# Fitting a nanobody to the helical face of an SCP2 domain

A protein surface that mixes small nonpolar side chains with exposed carboxylates poses a chemical problem: a binder must cover the hydrophobic patches without stripping water from charges that it cannot compensate. The site studied here, on an SCP2 sterol-binding domain-containing protein from Acidithiobacillus, presented such a mixture, with a helical stretch rich in alanine and glutamate lying beside a short strand.

The target sequence was: MERFLSIPWMEAYAAHCSADEALAAALKGFNASIEYGWLDTDYPNVYLTLVNGLPHGVTETLPKKAQLRVHASRETWMRIHQRELSGKKAFLTQQLQFRGSMLTLLKYMDPFNATFRRMGDIPANF

The starting nanobody (VHH) was: QVQLQESGGGLVQAGGSLRLSCAASGRTSSLFAMGWFRQAPGKEREFVATVTSRSGYTVYADFVKGRFTLSRDNAKNMVYLQMNSLKPEDTAVYYCGAKGGGRVNVRVGFIDYWGQGTQVTVSS

All structures and effects on binding were computed, and none was tested experimentally. Residues are numbered sequentially along each chain, without an antibody numbering scheme. Each mutant was made from, and compared with, the best nanobody so far, termed the incumbent.

## CDR2 and CDR3 around the target helix

The first mutant, Arg54His + Val104Glu, came out far behind the starting design in the prediction. Arg54 of CDR2 had lain against target Pro8 and formed a salt bridge with target Glu11, while Val104 of CDR3 had nestled among target Ala14, Pro55, Gly57 and Val58. The mutant could not be placed reliably on the target. A shorter, mostly neutral histidine probably forfeited the salt bridge, and glutamate would have brought charge into a largely nonpolar patch, but the two effects could not be separated.

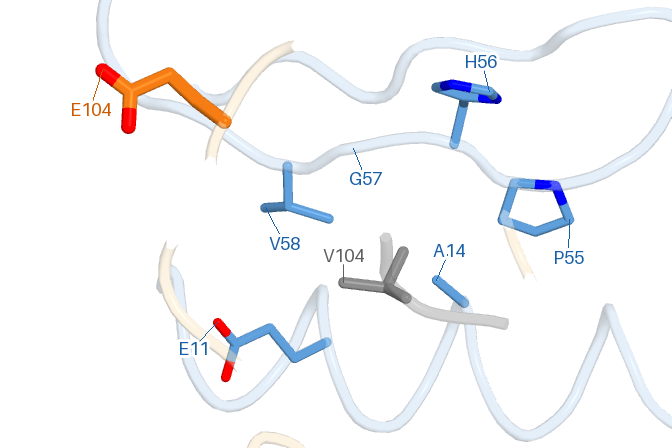
Val104Glu is overlaid on the earlier design's pose near target Ala14, Pro55, Gly57 and Val58, with the old side chain in gray, the new one in orange and target residues in blue. Only one of the repeated predictions is pictured each time, with dashes for its possible hydrogen bonds; the text goes by what most predictions agree on, which may be fewer bonds.

Val59Ala, in CDR2, also fell far behind. The valine had rested against target Ala15 and His16, and with alanine the model found no dependable binding orientation. Because a target alanine projects so little, the binder presumably had to supply the reach, which a lone methyl group could not do.

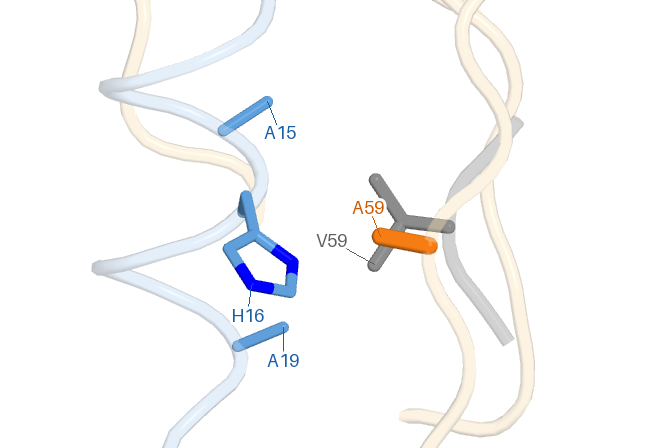
Val59Ala is shown with target Ala15, His16 and Ala19.

Arg54Lys finished behind the starting design. Although the positive charge was retained, no trustworthy arrangement replaced the one in which arginine had engaged target Pro8 and Glu11. Charge alone therefore seemed insufficient. The flat guanidinium group of arginine can offer paired hydrogen bonds to a carboxylate, a geometry that lysine cannot reproduce.

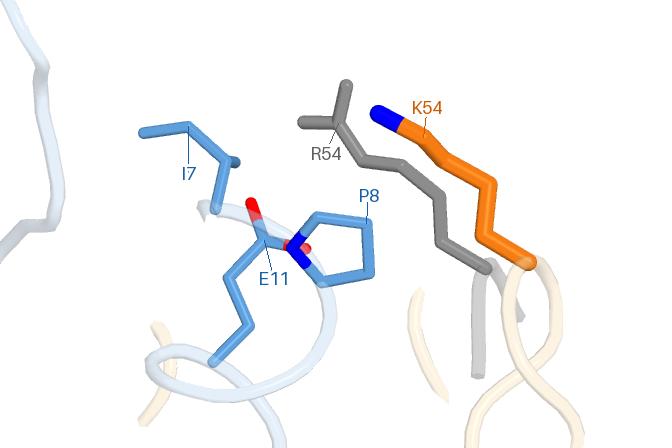
Arg54Lys is shown beside target Ile7, Pro8 and Glu11.

Thr52Val + Gly102Ser came out ahead and became the incumbent. In CDR2, position 52 only grazed target Glu11, Ala12 and Ala15, both before and after. In CDR3, Ser102 kept the glycine's marginal contact with target His56 and Gly57 and extended it to Val58. Exchanging the threonine hydroxyl for a methyl group may have suited the nearby alanines, but the contacts hardly explained the gain, and neither substitution was tried alone.

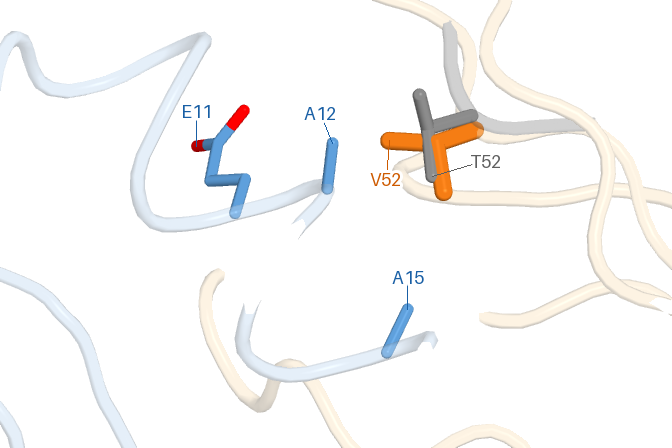
Thr52Val is shown facing target Glu11, Ala12 and Ala15.

On this new background, Arg54Gly placed behind. The salt bridge to target Glu11 and the packing against Pro8 disappeared, leaving only a glancing approach to target Glu2. Together with the lysine result, this suggested that both the shape and the charge of arginine were useful here.

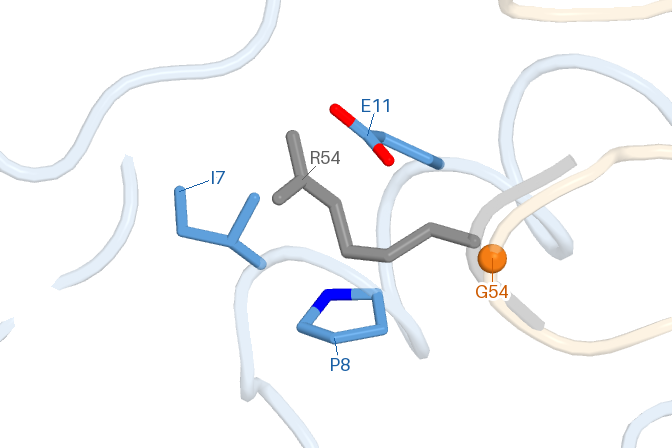
Arg54Gly is shown with target Ile7, Pro8 and Glu11.

With Val52Lys, the prediction dropped far behind the incumbent. Valine had sat just at the edge of contact with target Glu11, Ala12 and Ala15, whereas the lysine mutant yielded no convincing complex. Despite the neighboring carboxylate, there was probably too little room against the helix for a long side chain whose charged tip needs solvation.

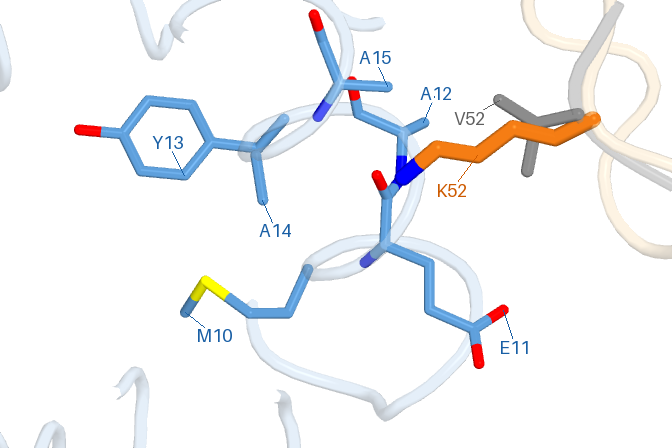
Val52Lys is overlaid on the earlier design's pose beside the target segment from Met10 to Ala15.

## Contacts on either flank of the helix

Tyr57Phe + Arg107Ile ended far behind. In CDR2, Tyr57 had contacted target Ala12, His16 and Ile122, with a hydrogen bond to His16. In CDR3, Arg107 had hydrogen-bonded to the backbone of target Ser18, paired with Glu21 and leaned against Leu54. Both substitutions removed polar groups, and the mutant's position on the target was left uncertain. Lost polar bonding was a plausible cause, although it could not be assigned to either site.

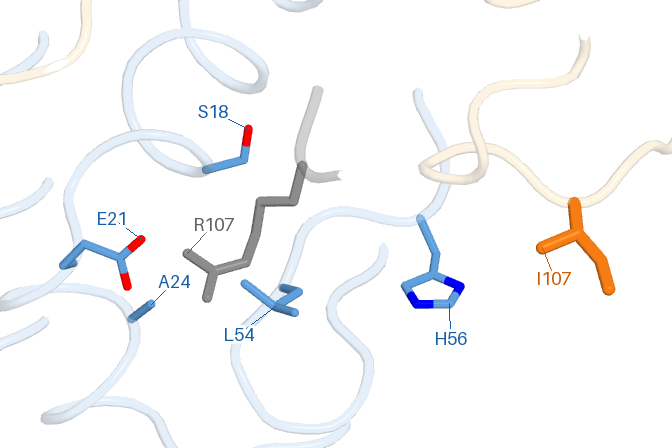
Arg107Ile is overlaid on the earlier design's pose near target Ser18, Glu21 and Leu54.

Arg107Asn moved far ahead in the prediction and was carried forward. Asparagine replaced the salt bridge to target Glu21 with a hydrogen bond, preserved the bond to the Ser18 backbone and the contact with Leu54, and added a hydrogen bond from its own backbone to Ser18. A compact amide apparently fitted this polar corner better than a long, flexible cation.

CDR2 adjusted as well, so the gain need not have been wholly local. Binder Val52 settled against target Ala12, binder Tyr57 turned from target His16 toward Glu2, and binder Val59 lost contact with target Ala15.

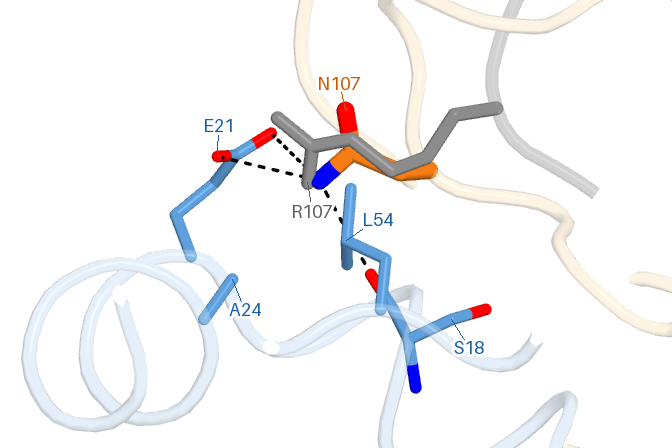
Arg107Asn is shown with target Ser18, Glu21, Ala24 and Leu54.

Tyr57Ile came out ahead and took over as the incumbent. The tyrosine had by then spread across target Glu2, Trp9, Ala12, Ile122 and Pro123, hydrogen-bonding to the backbones of Glu2 and Pro123. Isoleucine retained only the nonpolar contacts with target Ala12 and Ile122. A compact aliphatic fit thus seemed more valuable than the ring's wider reach, and hydrogen bonds from this position appeared dispensable.

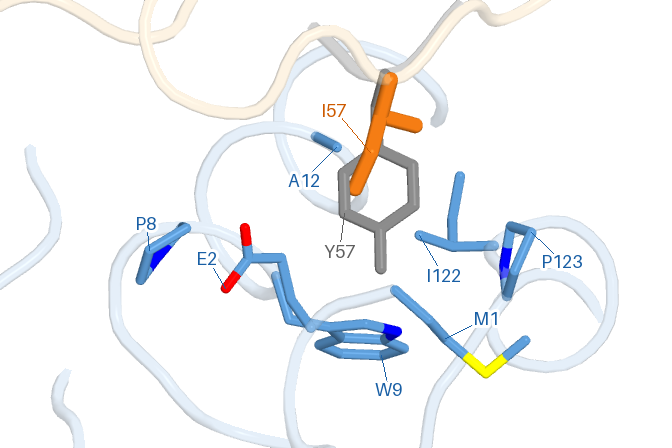
Tyr57Ile is shown among target Glu2, Trp9, Ala12, Ile122 and Pro123.

## CDR3 along the target strand

Asn105Ile left the design behind the incumbent. Either side chain lay against target Pro55, but the surrounding interactions suffered: binder Val104 lost target Ala14 and Val58, and binder Asn107 lost the hydrogen bond from its backbone to target Ser18. Further away, binder Ile57 gained contact with target Glu2, and framework Asp62 approached the similarly charged target Asp121. The branched isoleucine may have disturbed the loop conformation that positioned its neighbors.

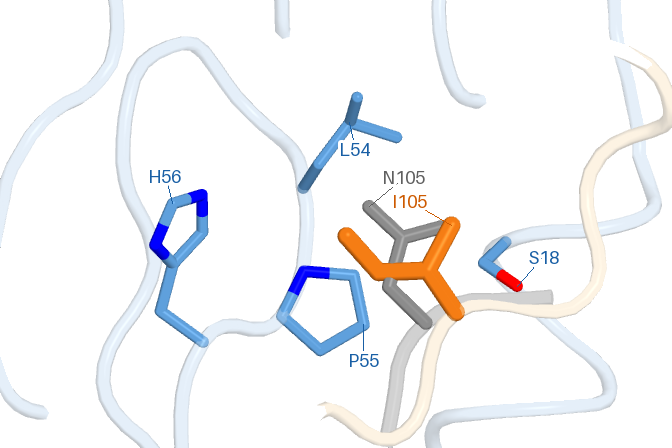
Asn105Ile is shown with target Ser18, Leu54, Pro55 and His56.

Arg103Ser finished about level with the incumbent and was not retained. The arginine's hydrogen bond to target His56 gave way to a faint contact between serine and target Pro55. That bond probably contributed little, as is common when water can readily replace a polar partner.

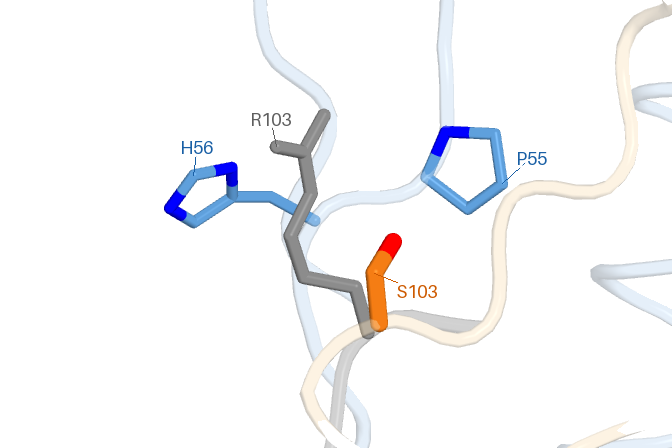
Arg103Ser is shown beside target Pro55 and His56.

## CDR1 and the wider helical face

Phe32His, in CDR1, came out behind. Phenylalanine had covered target Glu11 and Ala15, whereas histidine made no persistent contact with the target. In CDR3, Arg103 gained contact with target Glu11 and Val104 with target His56, while Asn105 left target Pro55. The smaller, more polar ring was apparently a poorer cover for the alanine methyl group and the aliphatic stem of the glutamate.

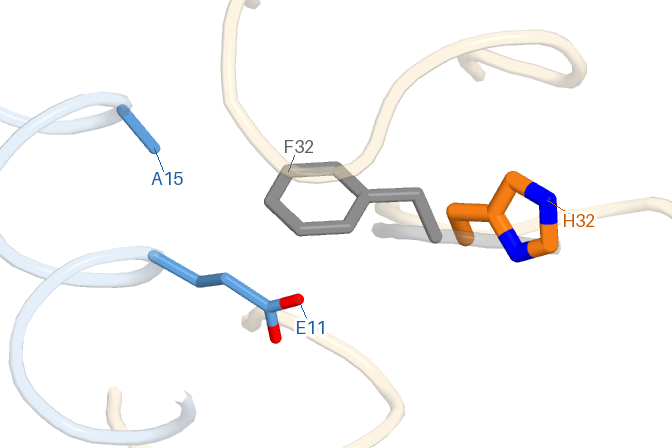
Phe32His is shown with target Glu11 and Ala15.

The CDR2 substitution Ser55Asp put the mutant far behind. Serine had only skirted target Glu2, Pro8 and Ala12, yet with aspartate no reliable complex was predicted. Repulsion from target Glu2, and perhaps Glu11, offered a likely explanation. A position that contributes little contact can still be sensitive to the charge placed there.

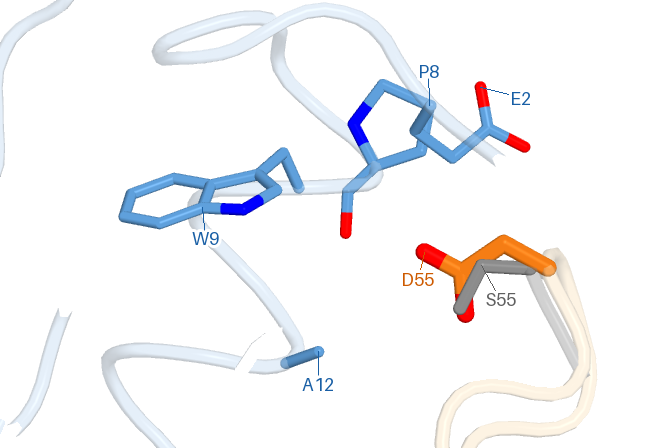
Ser55Asp is overlaid on the earlier design's pose near target Glu2, Pro8, Trp9 and Ala12.

Ile57Tyr + Asn107Thr trailed the incumbent by a wide margin. The restored tyrosine touched target Ala12 and Ile122 and hydrogen-bonded to His16. Threonine, however, merely brushed target Ser18 and Ala19, giving up the asparagine's hydrogen bonds and its contact with target Leu54. Among other shifts, framework Asp62 lost a salt bridge to target Arg118. Tyrosine had already fared worse than isoleucine at position 57, but the larger deficit here suggested that dismantling the polar network at position 107 added to the cost.

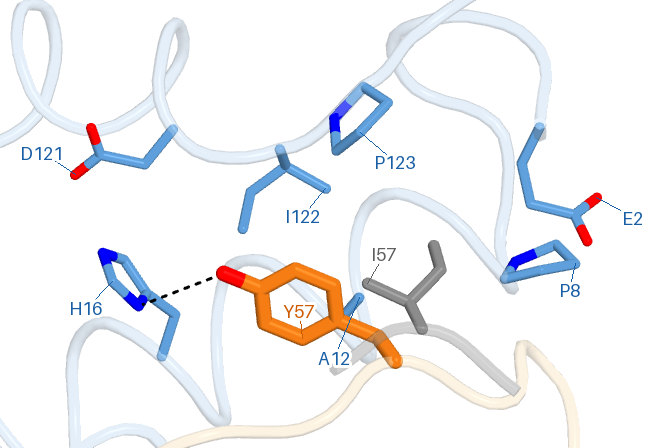
Ile57Tyr is shown with target residues including Ala12, His16 and Ile122.

Phe32Leu + Val59Ile came out behind in the prediction. Binder Ile59 kept the valine's contact with target His16 and also reached Ala15, but binder Leu32 lost the phenylalanine's hold on target Glu11 and Ala15. CDR3 rearranged as it had with Phe32His, and framework Asp62 drew close to target Asp121. This resemblance pointed toward the missing phenyl ring, although the effect of Val59Ile was not isolated.

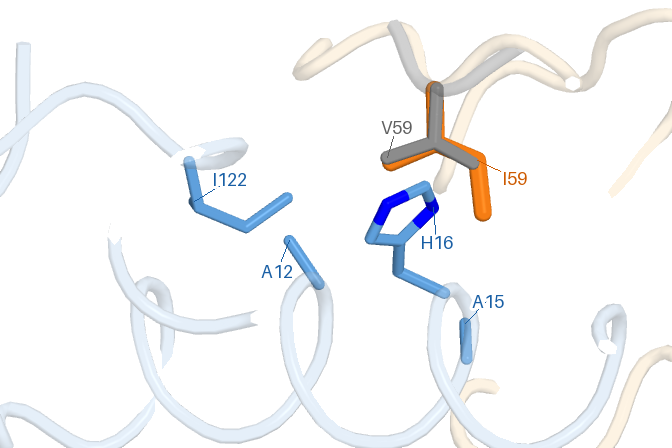
Val59Ile is shown with target Ala12, Ala15, His16 and Ile122.

## The interface as a whole

The best design carried Thr52Val + Tyr57Ile + Gly102Ser + Arg107Asn. It came out far ahead of the starting nanobody in the prediction, and its interface was modeled with confidence.

Its sequence was: QVQLQESGGGLVQAGGSLRLSCAASGRTSSLFAMGWFRQAPGKEREFVATVVSRSGITVYADFVKGRFTLSRDNAKNMVYLQMNSLKPEDTAVYYCGAKGGSRVNVNVGFIDYWGQGTQVTVSS

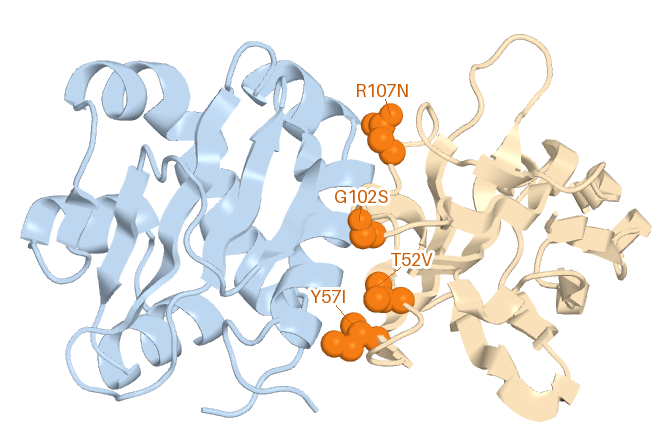
The final complex is shown with the target in pale blue, the binder in pale orange and the side chains that differ from the start as orange spheres.

The predictions favored a binder that covered the target's alanine-rich helix and adjoining strand with closely fitting nonpolar side chains. Binder Phe32 supplied an aromatic ring, and Val52, Ile57, Val59, Val104 and Val106 supplied branched aliphatic groups. Binder Phe47 and Phe110 covered target Ala19 and Leu54, although they, like Val106, were never varied. Around this surface, the preferred polar partners were specific: arginine at position 54 for target Glu11, and asparagine at position 107 for target Ser18 and Glu21. Asparagine was also preferred to isoleucine at position 105, whereas position 103 tolerated serine.

The models disfavored shortening binder Val59, replacing Phe32 or Arg54, and introducing lysine at position 52 or aspartate at position 55. Glutamate at position 104 and isoleucine or threonine at position 107 also appeared unfavorable, though only in double mutants. Overall, the predictions favored keeping new charges off the nonpolar center and meeting the surrounding glutamates with hydrogen-bond donors of suitable length and shape.